# Side-chain replacements in a minibinder against ubiquitin-related modifier 1 homolog

The surface of ubiquitin-related modifier 1 homolog that this binder covered was part hydrophobic and part acidic. Leucines from a strand and a short helix lay beside a loop isoleucine, with aspartate and glutamate side chains among them.

Target sequence: MSIENSEISVTIEFGGGAELLFNKKKRHEVNLPGVNEWTIQKLLFWITDNLLKERQELFIQGDTVRPGILVLINDIDWELLGESDYKIKSGDTILFISTLHGG

Starting binder, 87 residues: HNYTRAERQTIKARLRVRLRKLLARFKAELGLALGNPELAGEYREAIEQMRDLQVAVEDPAKDVRELSARLIRLRIIFRALEAKRLQ

This is the structural model for those sequences.
Amino acid sequence: MSIENSEISVTIEFGGGAELLFNKKKRHEVNLPGVNEWTIQKLLFWITDNLLKERQELFIQGDTVRPGILVLINDIDWELLGESDYKIKSGDTILFISTLHGG
Amino acid sequence: HNYTRAERQTIKARLRVRLRKLLARFKAELGLALGNPELAGEYREAIEQMRDLQVAVEDPAKDVRELSARLIRLRIIFRALEAKRLQ
Repeated sequence: MSIENSEISVTIEFGGGAELLFNKKKRHEVNLPGVNEWTIQKLLFWITDNLLKERQELFIQGDTVRPGILVLINDIDWELLGESDYKIKSGDTILFISTLHGG
Repeated sequence: HNYTRAERQTIKARLRVRLRKLLARFKAELGLALGNPELAGEYREAIEQMRDLQVAVEDPAKDVRELSARLIRLRIIFRALEAKRLQ
């Protein structure tokens, strides 16, 4: 039993075309290391460093998601749960949906 | 996920704020779209859906996940209509 090893298990999903930034892989089951609290903001930078296959500005703008990307945490819009400051719990599913389309 | 009563109250409080802000944005966009009757009609329909959601938020029997899903659809609609107007 790995008590206090600080790993948090998270499912990260991409939809609406956002998966194209991640080599078309929609679902990523990952363990986040460390003893520190993981917020969505920290997760965004982790995603850019570990999963993102395209230029950073296509996913991140400043310290948040690019406009047009919706963020759902366990099926709830992150705007209702504290946005970037939400503290991730083990077992959370975080879904990024791109809403921009060629037009 | 099951939310406690306190968590549901917080979610609903945030939802009220986000809906009021989104409604104001839709009304501003409608004003910019008045020269395009089809587009203006789509904005008016979305505004009606937002007002219906405002009513639903006050119903204690409504599931916060369903309320959130309705907000998500309206945010998607906003982005789509904004893109149409800017074409």

Helix 1 of the binder lay against target Glu79, Leu80 and Leu81, while helix 3 crossed target Leu70, Leu72, Ile76 and Asp77. The binder's N-terminal loop reached target Asn74 and Ile76. All structures and binding outcomes described here were computed, and none was measured.

## Y3M

Replacing Tyr3 in the binder's N-terminal loop with methionine left predicted affinity about the same as in the starting design. The tyrosine had rested against target Ile76, which the methionine only grazed. Close packing here therefore seemed to matter little, and the replacement was not kept.

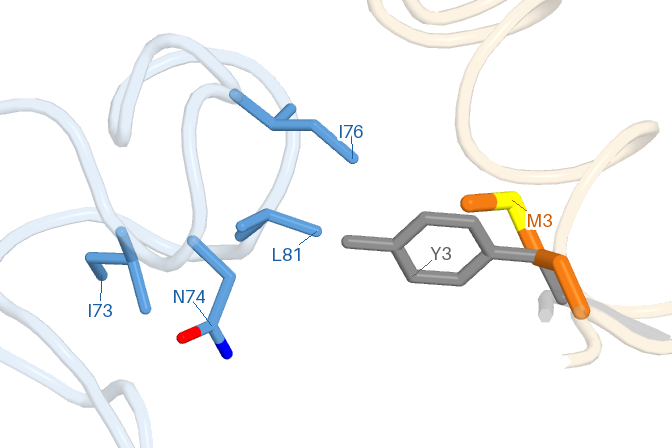
Y3M, with the old side chain in gray, the new one in orange, and target Ile73, Asn74, Ile76 and Leu81 in blue. Only one of the repeated predictions is pictured each time, with dashes for its possible hydrogen bonds; a bond that most other predictions lack is treated as absent in the text.

## R75H

Predicted affinity was lower with histidine in place of Arg75 in binder helix 3. The arginine had lain against target Leu70 and formed salt bridges with target Asp77 and Glu79. Histidine, shorter and mostly uncharged, made no lasting contact, and binder Leu71 also parted from target Leu80. Reach and positive charge probably both counted, and Arg75 stayed.

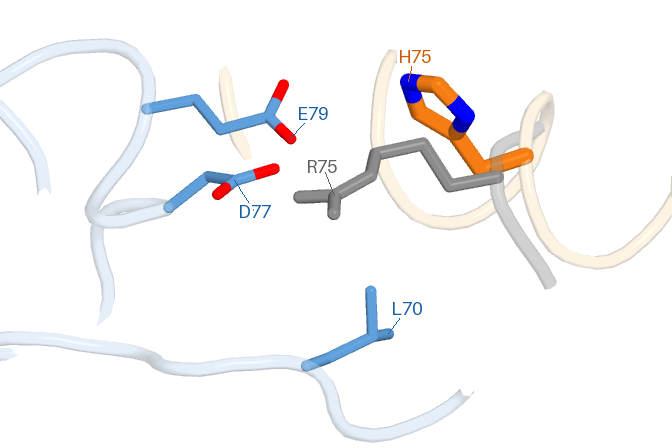
R75H beside target Leu70, Asp77 and Glu79.

## I11K and R79N

The mutant combining I11K in helix 1 with R79N in helix 3 showed a large predicted loss and was set aside. Binder Ile11 had packed against target Leu80 and Leu81, whereas binder Arg79 had only brushed target Pro67, Gly68, Thr99 and Leu100. The mutant could not be placed reliably on the target. A charge facing leucines was a plausible cause, but the replacements were not tested separately.

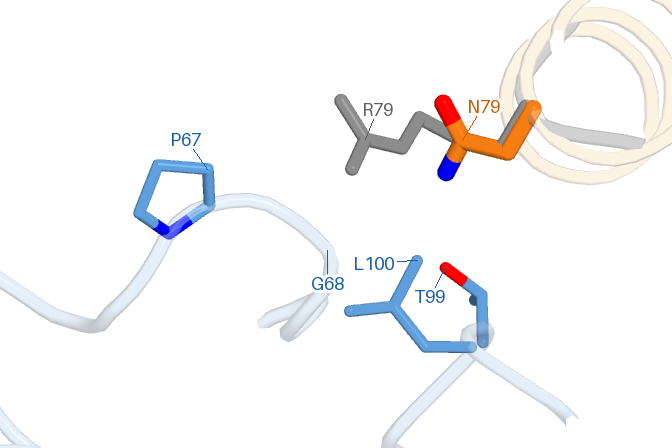
R79N, laid onto the earlier design's pose, with target Pro67, Gly68, Thr99 and Leu100.

## R14K and R75Y

Together, R14K and R75Y made predicted affinity far lower, and neither was kept. Arg14, in binder helix 1, had hydrogen-bonded to the backbone of target Leu80 and lain along target Leu80 and Leu81. Lysine retained the charge without the flat guanidinium group, while tyrosine could not supply the salt bridges of binder Arg75. Both helices may have lost their hold, although no dependable model of the complex was available to show it.

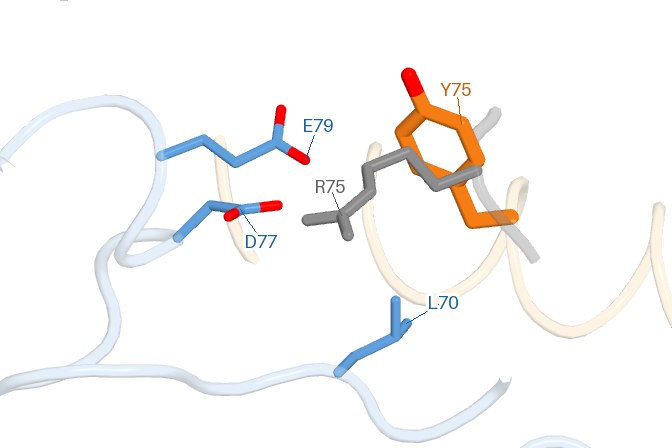
R75Y with target Leu70, Asp77 and Glu79.

## Q87T

Threonine in place of the binder's C-terminal Gln87 made no appreciable difference to predicted affinity. Neither side chain stayed in contact with the target, as suited a loop position away from the interface. The starting sequence remained the best design so far.

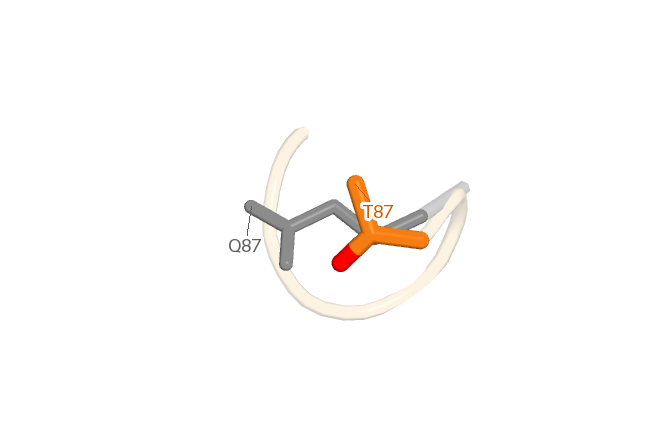
Q87T, with the old binder laid onto the new pose and no target residue near enough to draw.

## S68Q

A large predicted loss followed the replacement of Ser68, in binder helix 3, by glutamine. The serine had sat against target Ile76 and hydrogen-bonded to the backbone of target Asp77. Glutamine can also form hydrogen bonds, but it was probably too long for so close an approach. The mutant's position on the target was uncertain, and serine was retained.

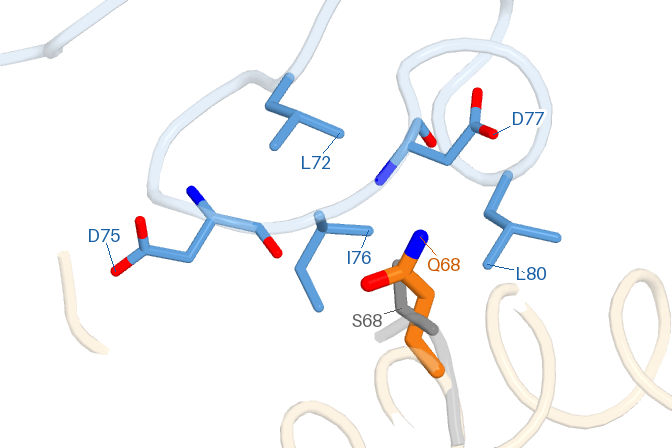
S68Q among target Leu72, Asp75, Ile76, Asp77 and Leu80.

## I11T

Changing binder Ile11 to threonine gave a far lower predicted affinity. No reliable arrangement of the complex emerged, so the new contacts were unknown. Threonine shares the branched shape of isoleucine but is smaller and polar, which suggested that target Leu80 and Leu81 needed a substantial hydrophobic partner. The earlier mutant containing I11K was consistent with this reading, and Ile11 stayed.

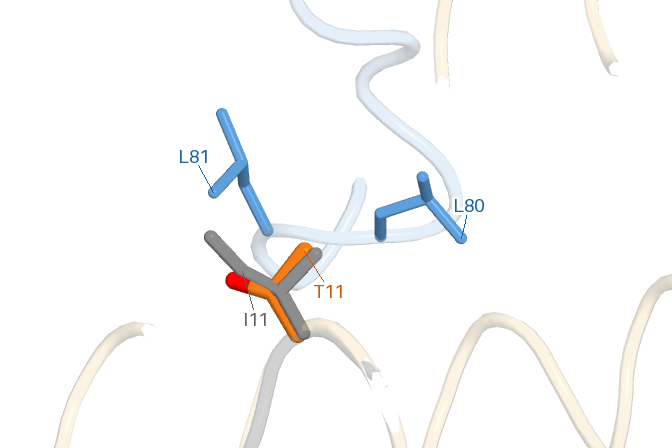
I11T opposite target Leu80 and Leu81.

## A80H

Predicted affinity was essentially unchanged when Ala80 in binder helix 3 became histidine. The alanine had made only glancing contact with target His101, and the larger ring found no steady partner. This position appeared to lie at the margin of the interface, and the replacement was not carried forward.

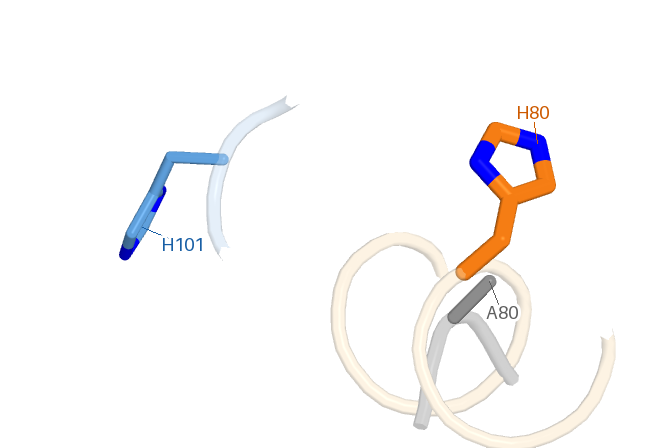
A80H and target His101.

## I72L

The replacement I72L, in binder helix 3, brought neither a clear predicted gain nor a clear predicted loss. Isoleucine had touched target Leu72 and Asp77, whereas leucine touched target Leu70 and Leu72. Binder Leu71 also lost its contact with target Leu80. One set of packing contacts had apparently been traded for another of similar worth, and the binder kept Ile72.

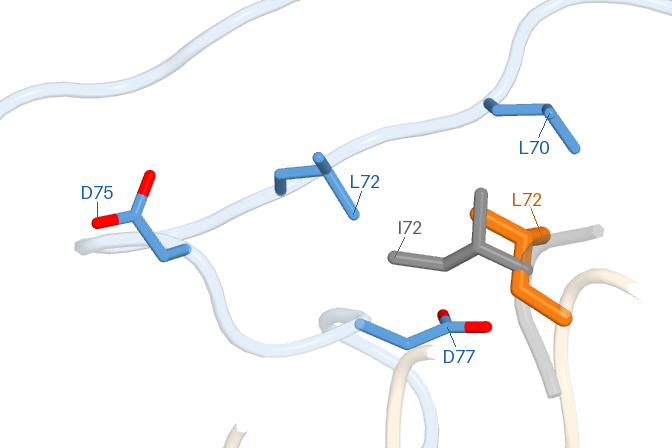
I72L with target Leu70, Leu72, Asp75 and Asp77.

## R79Y

Replacing binder Arg79 with tyrosine produced a large predicted gain. Where the arginine had merely skimmed the target loops carrying Pro67, Gly68, Thr99 and Leu100, the tyrosine settled against target Gly68 and Thr99. Glycine has no side chain, so a flat ring can approach its backbone closely. The less flexible tyrosine probably used this opening to extend the packed surface along helix 3. The mutant became the best design so far, and Tyr79 was carried forward.

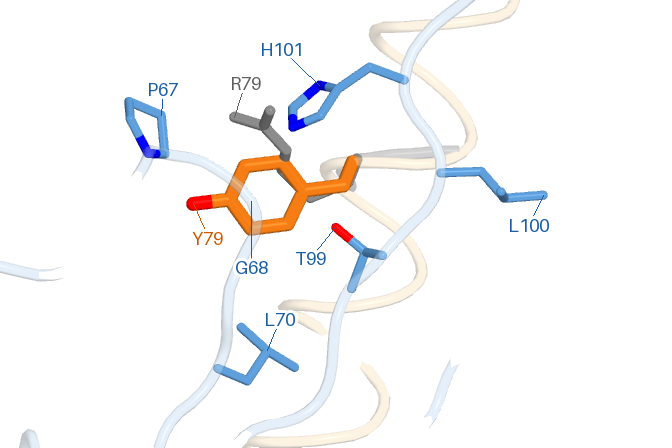
R79Y with target Pro67, Gly68, Leu70, Thr99, Leu100 and His101.

## I72M and R75F

Adding I72M and R75F to the Tyr79 design made predicted affinity far lower, and the pair was dropped. Binder Ile72 and Arg75, a helical turn apart, had both met target Asp77, but the mutant had no trustworthy placement. Phenylalanine could not pair with the target's carboxylates, which offered a likely explanation, although the methionine may also have contributed.

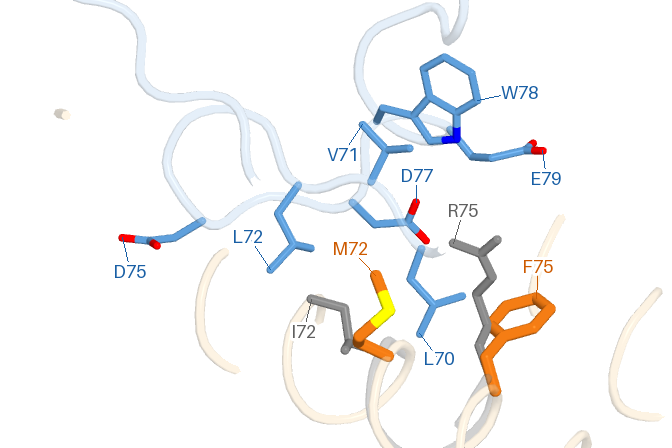
I72M and R75F with nearby target residues, including Leu70, Leu72, Asp77 and Glu79.

## R14M

With methionine in place of binder Arg14, predicted affinity was lower than in the best design so far. Methionine still lay against target Leu80, but the hydrogen bond to that residue's backbone and the contact with target Leu81 were gone. A hydrophobic chain thus seemed to do only part of the work of arginine, which was retained.

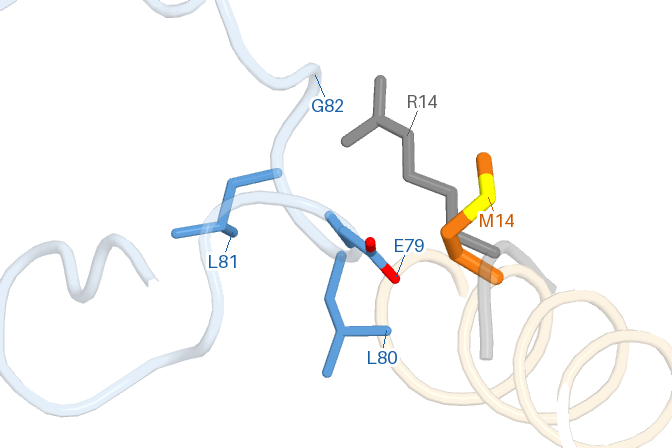
R14M beside target Glu79, Leu80, Leu81 and Gly82.

## S68E

Glutamate in place of binder Ser68 caused a large predicted loss and was not kept. The complex could not be modelled with confidence. Like glutamine, glutamate was probably too large for the space beside target Ile76, and its negative charge near target Asp77 may have added repulsion.

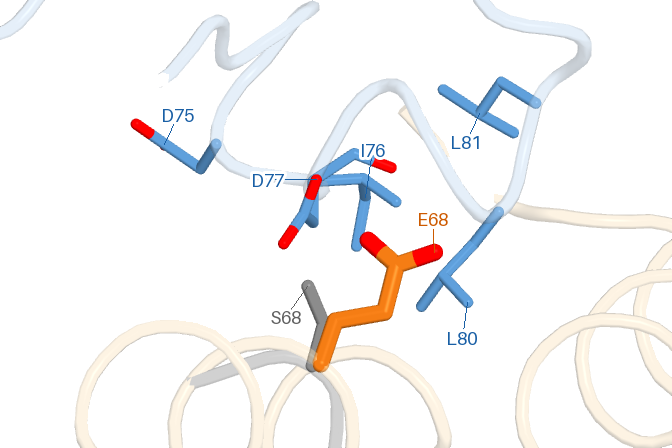
S68E, laid onto the earlier design's pose, with target Asp75, Ile76, Asp77, Leu80 and Leu81.

## L15M

The L15M mutant, altered in binder helix 1, had a far lower predicted affinity. Methionine met target Leu80 as leucine had, but contacts disappeared elsewhere: binder Arg14 left target Leu81, binder Arg18 lost its salt bridge to target Glu83, and binder Leu71 left target Asp77. The branched leucine may have helped to seat both helices in a way that the unbranched methionine could not. Leu15 stayed.

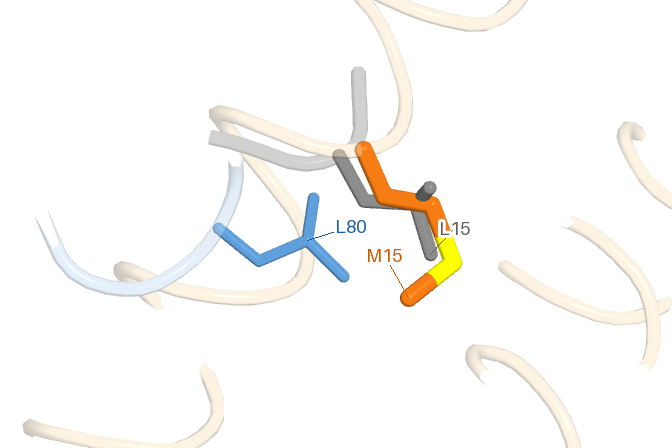
L15M facing target Leu80.

## Y3T and I76S

A predicted loss accompanied the combination of Y3T in the N-terminal loop and I76S in helix 3. Binder Tyr3 had covered target Ile76, and binder Ile76 had covered target Leu70, but neither small polar successor held a contact. Packing was also lost between binder Arg75 and target Asp77, and between binder Tyr79 and target Thr99. The earlier tolerance of Y3M cast some suspicion on I76S without isolating it. Neither replacement was kept.

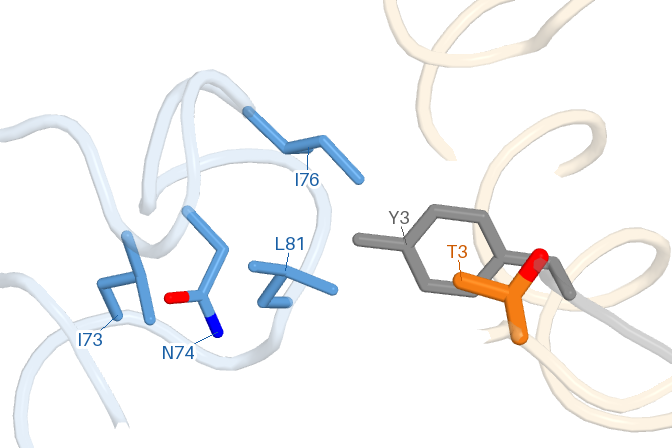
Y3T with target Ile73, Asn74, Ile76 and Leu81.

## S68V

Predicted affinity was far lower when binder Ser68 became valine, and the binding geometry was left unresolved. Valine is short and uncharged, so length and charge could not explain every loss at this position. All three replacements were bulkier than serine and lacked its hydroxyl, suggesting a need for small size, the hydrogen bond to the backbone of target Asp77, or both. Serine again stayed.

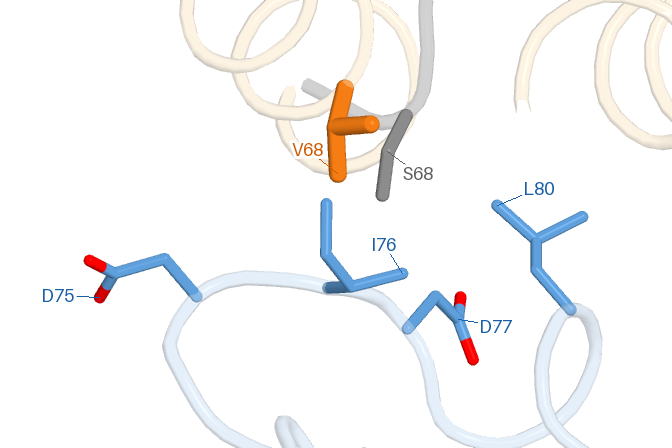
S68V among target Asp75, Ile76, Asp77 and Leu80.

## R65H and I72V

Predicted affinity was higher with R65H and I72V, both in binder helix 3. His65 rested on target Ile76 as the arginine had, while Val72 kept the contact with target Asp77 and gave up that with target Leu72. These contacts did not explain the gain, and neither replacement could be credited alone. Both were carried forward with Tyr79 in the new best design so far.

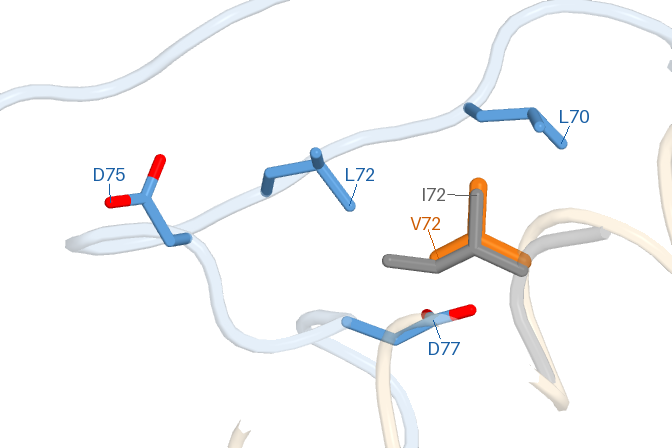
I72V with target Leu70, Leu72, Asp75 and Asp77.

## R75I

Exchanging binder Arg75 for isoleucine led to a predicted loss. Isoleucine preserved the packing against target Leu70 but not the salt bridges to target Asp77 and Glu79. Binder Arg18 also lost its salt bridge to target Glu83, and binder Val72 left target Asp77, although binder Tyr3 gained contact with target Leu81. Hydrophobic packing apparently could not substitute for charge pairing, and arginine was retained.

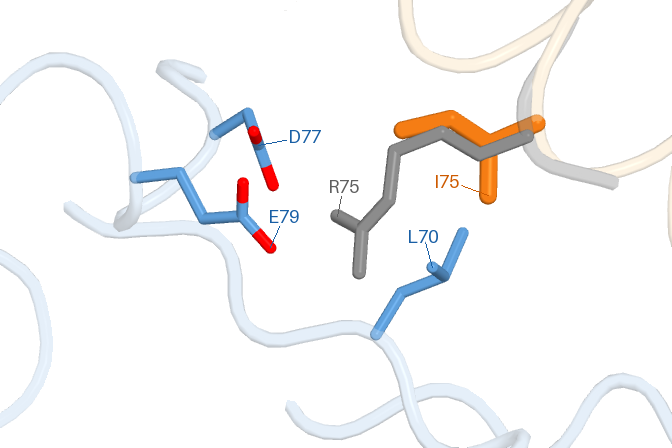
R75I beside target Leu70, Asp77 and Glu79.

## The design with R65H, I72V and R79Y

The best design overall carried R65H, I72V and R79Y. Its predicted affinity was far higher than that of the starting binder, and its interface was modelled with confidence.

Final sequence: HNYTRAERQTIKARLRVRLRKLLARFKAELGLALGNPELAGEYREAIEQMRDLQVAVEDPAKDVHELSARLVRLRIIFYALEAKRLQ

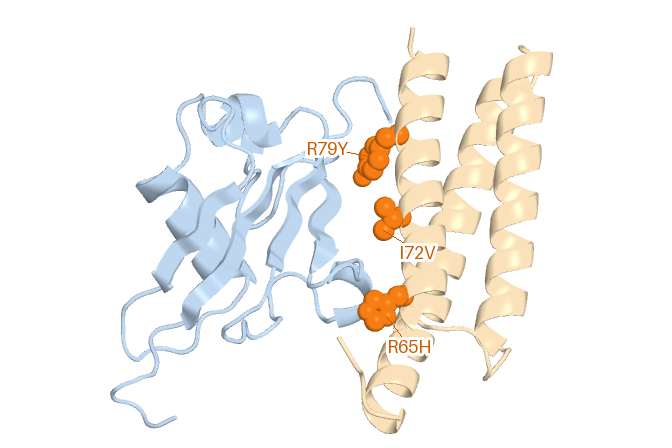
The whole final complex, with the target in pale blue, the binder in pale orange, and binder His65, Val72 and Tyr79 as orange spheres.

## What the predictions favored against this target

On binder helix 1, the predictions favored branched hydrophobic side chains, Ile11 and Leu15, against the target helix bearing Leu80 and Leu81. Binder Arg14 supplied both packing and a backbone hydrogen bond there. On binder helix 3, they favored a small serine at position 68 next to the target backbone, a long, positive arginine at 75 for target Asp77 and Glu79, and a tyrosine ring at 79 against target Gly68 and Thr99.

Binder position 72 accepted more than one aliphatic side chain, with valine favored in combination with His65. A hydrophobic residue at binder position 76 seemed useful, on less direct evidence. Binder positions 3, 80 and 87 tolerated the single replacements tried.

The changes to avoid in the binder, by these predictions, were a polar residue at 11, methionine at 15, a bulkier side chain at 68, and the removal of arginine from 14 or 75.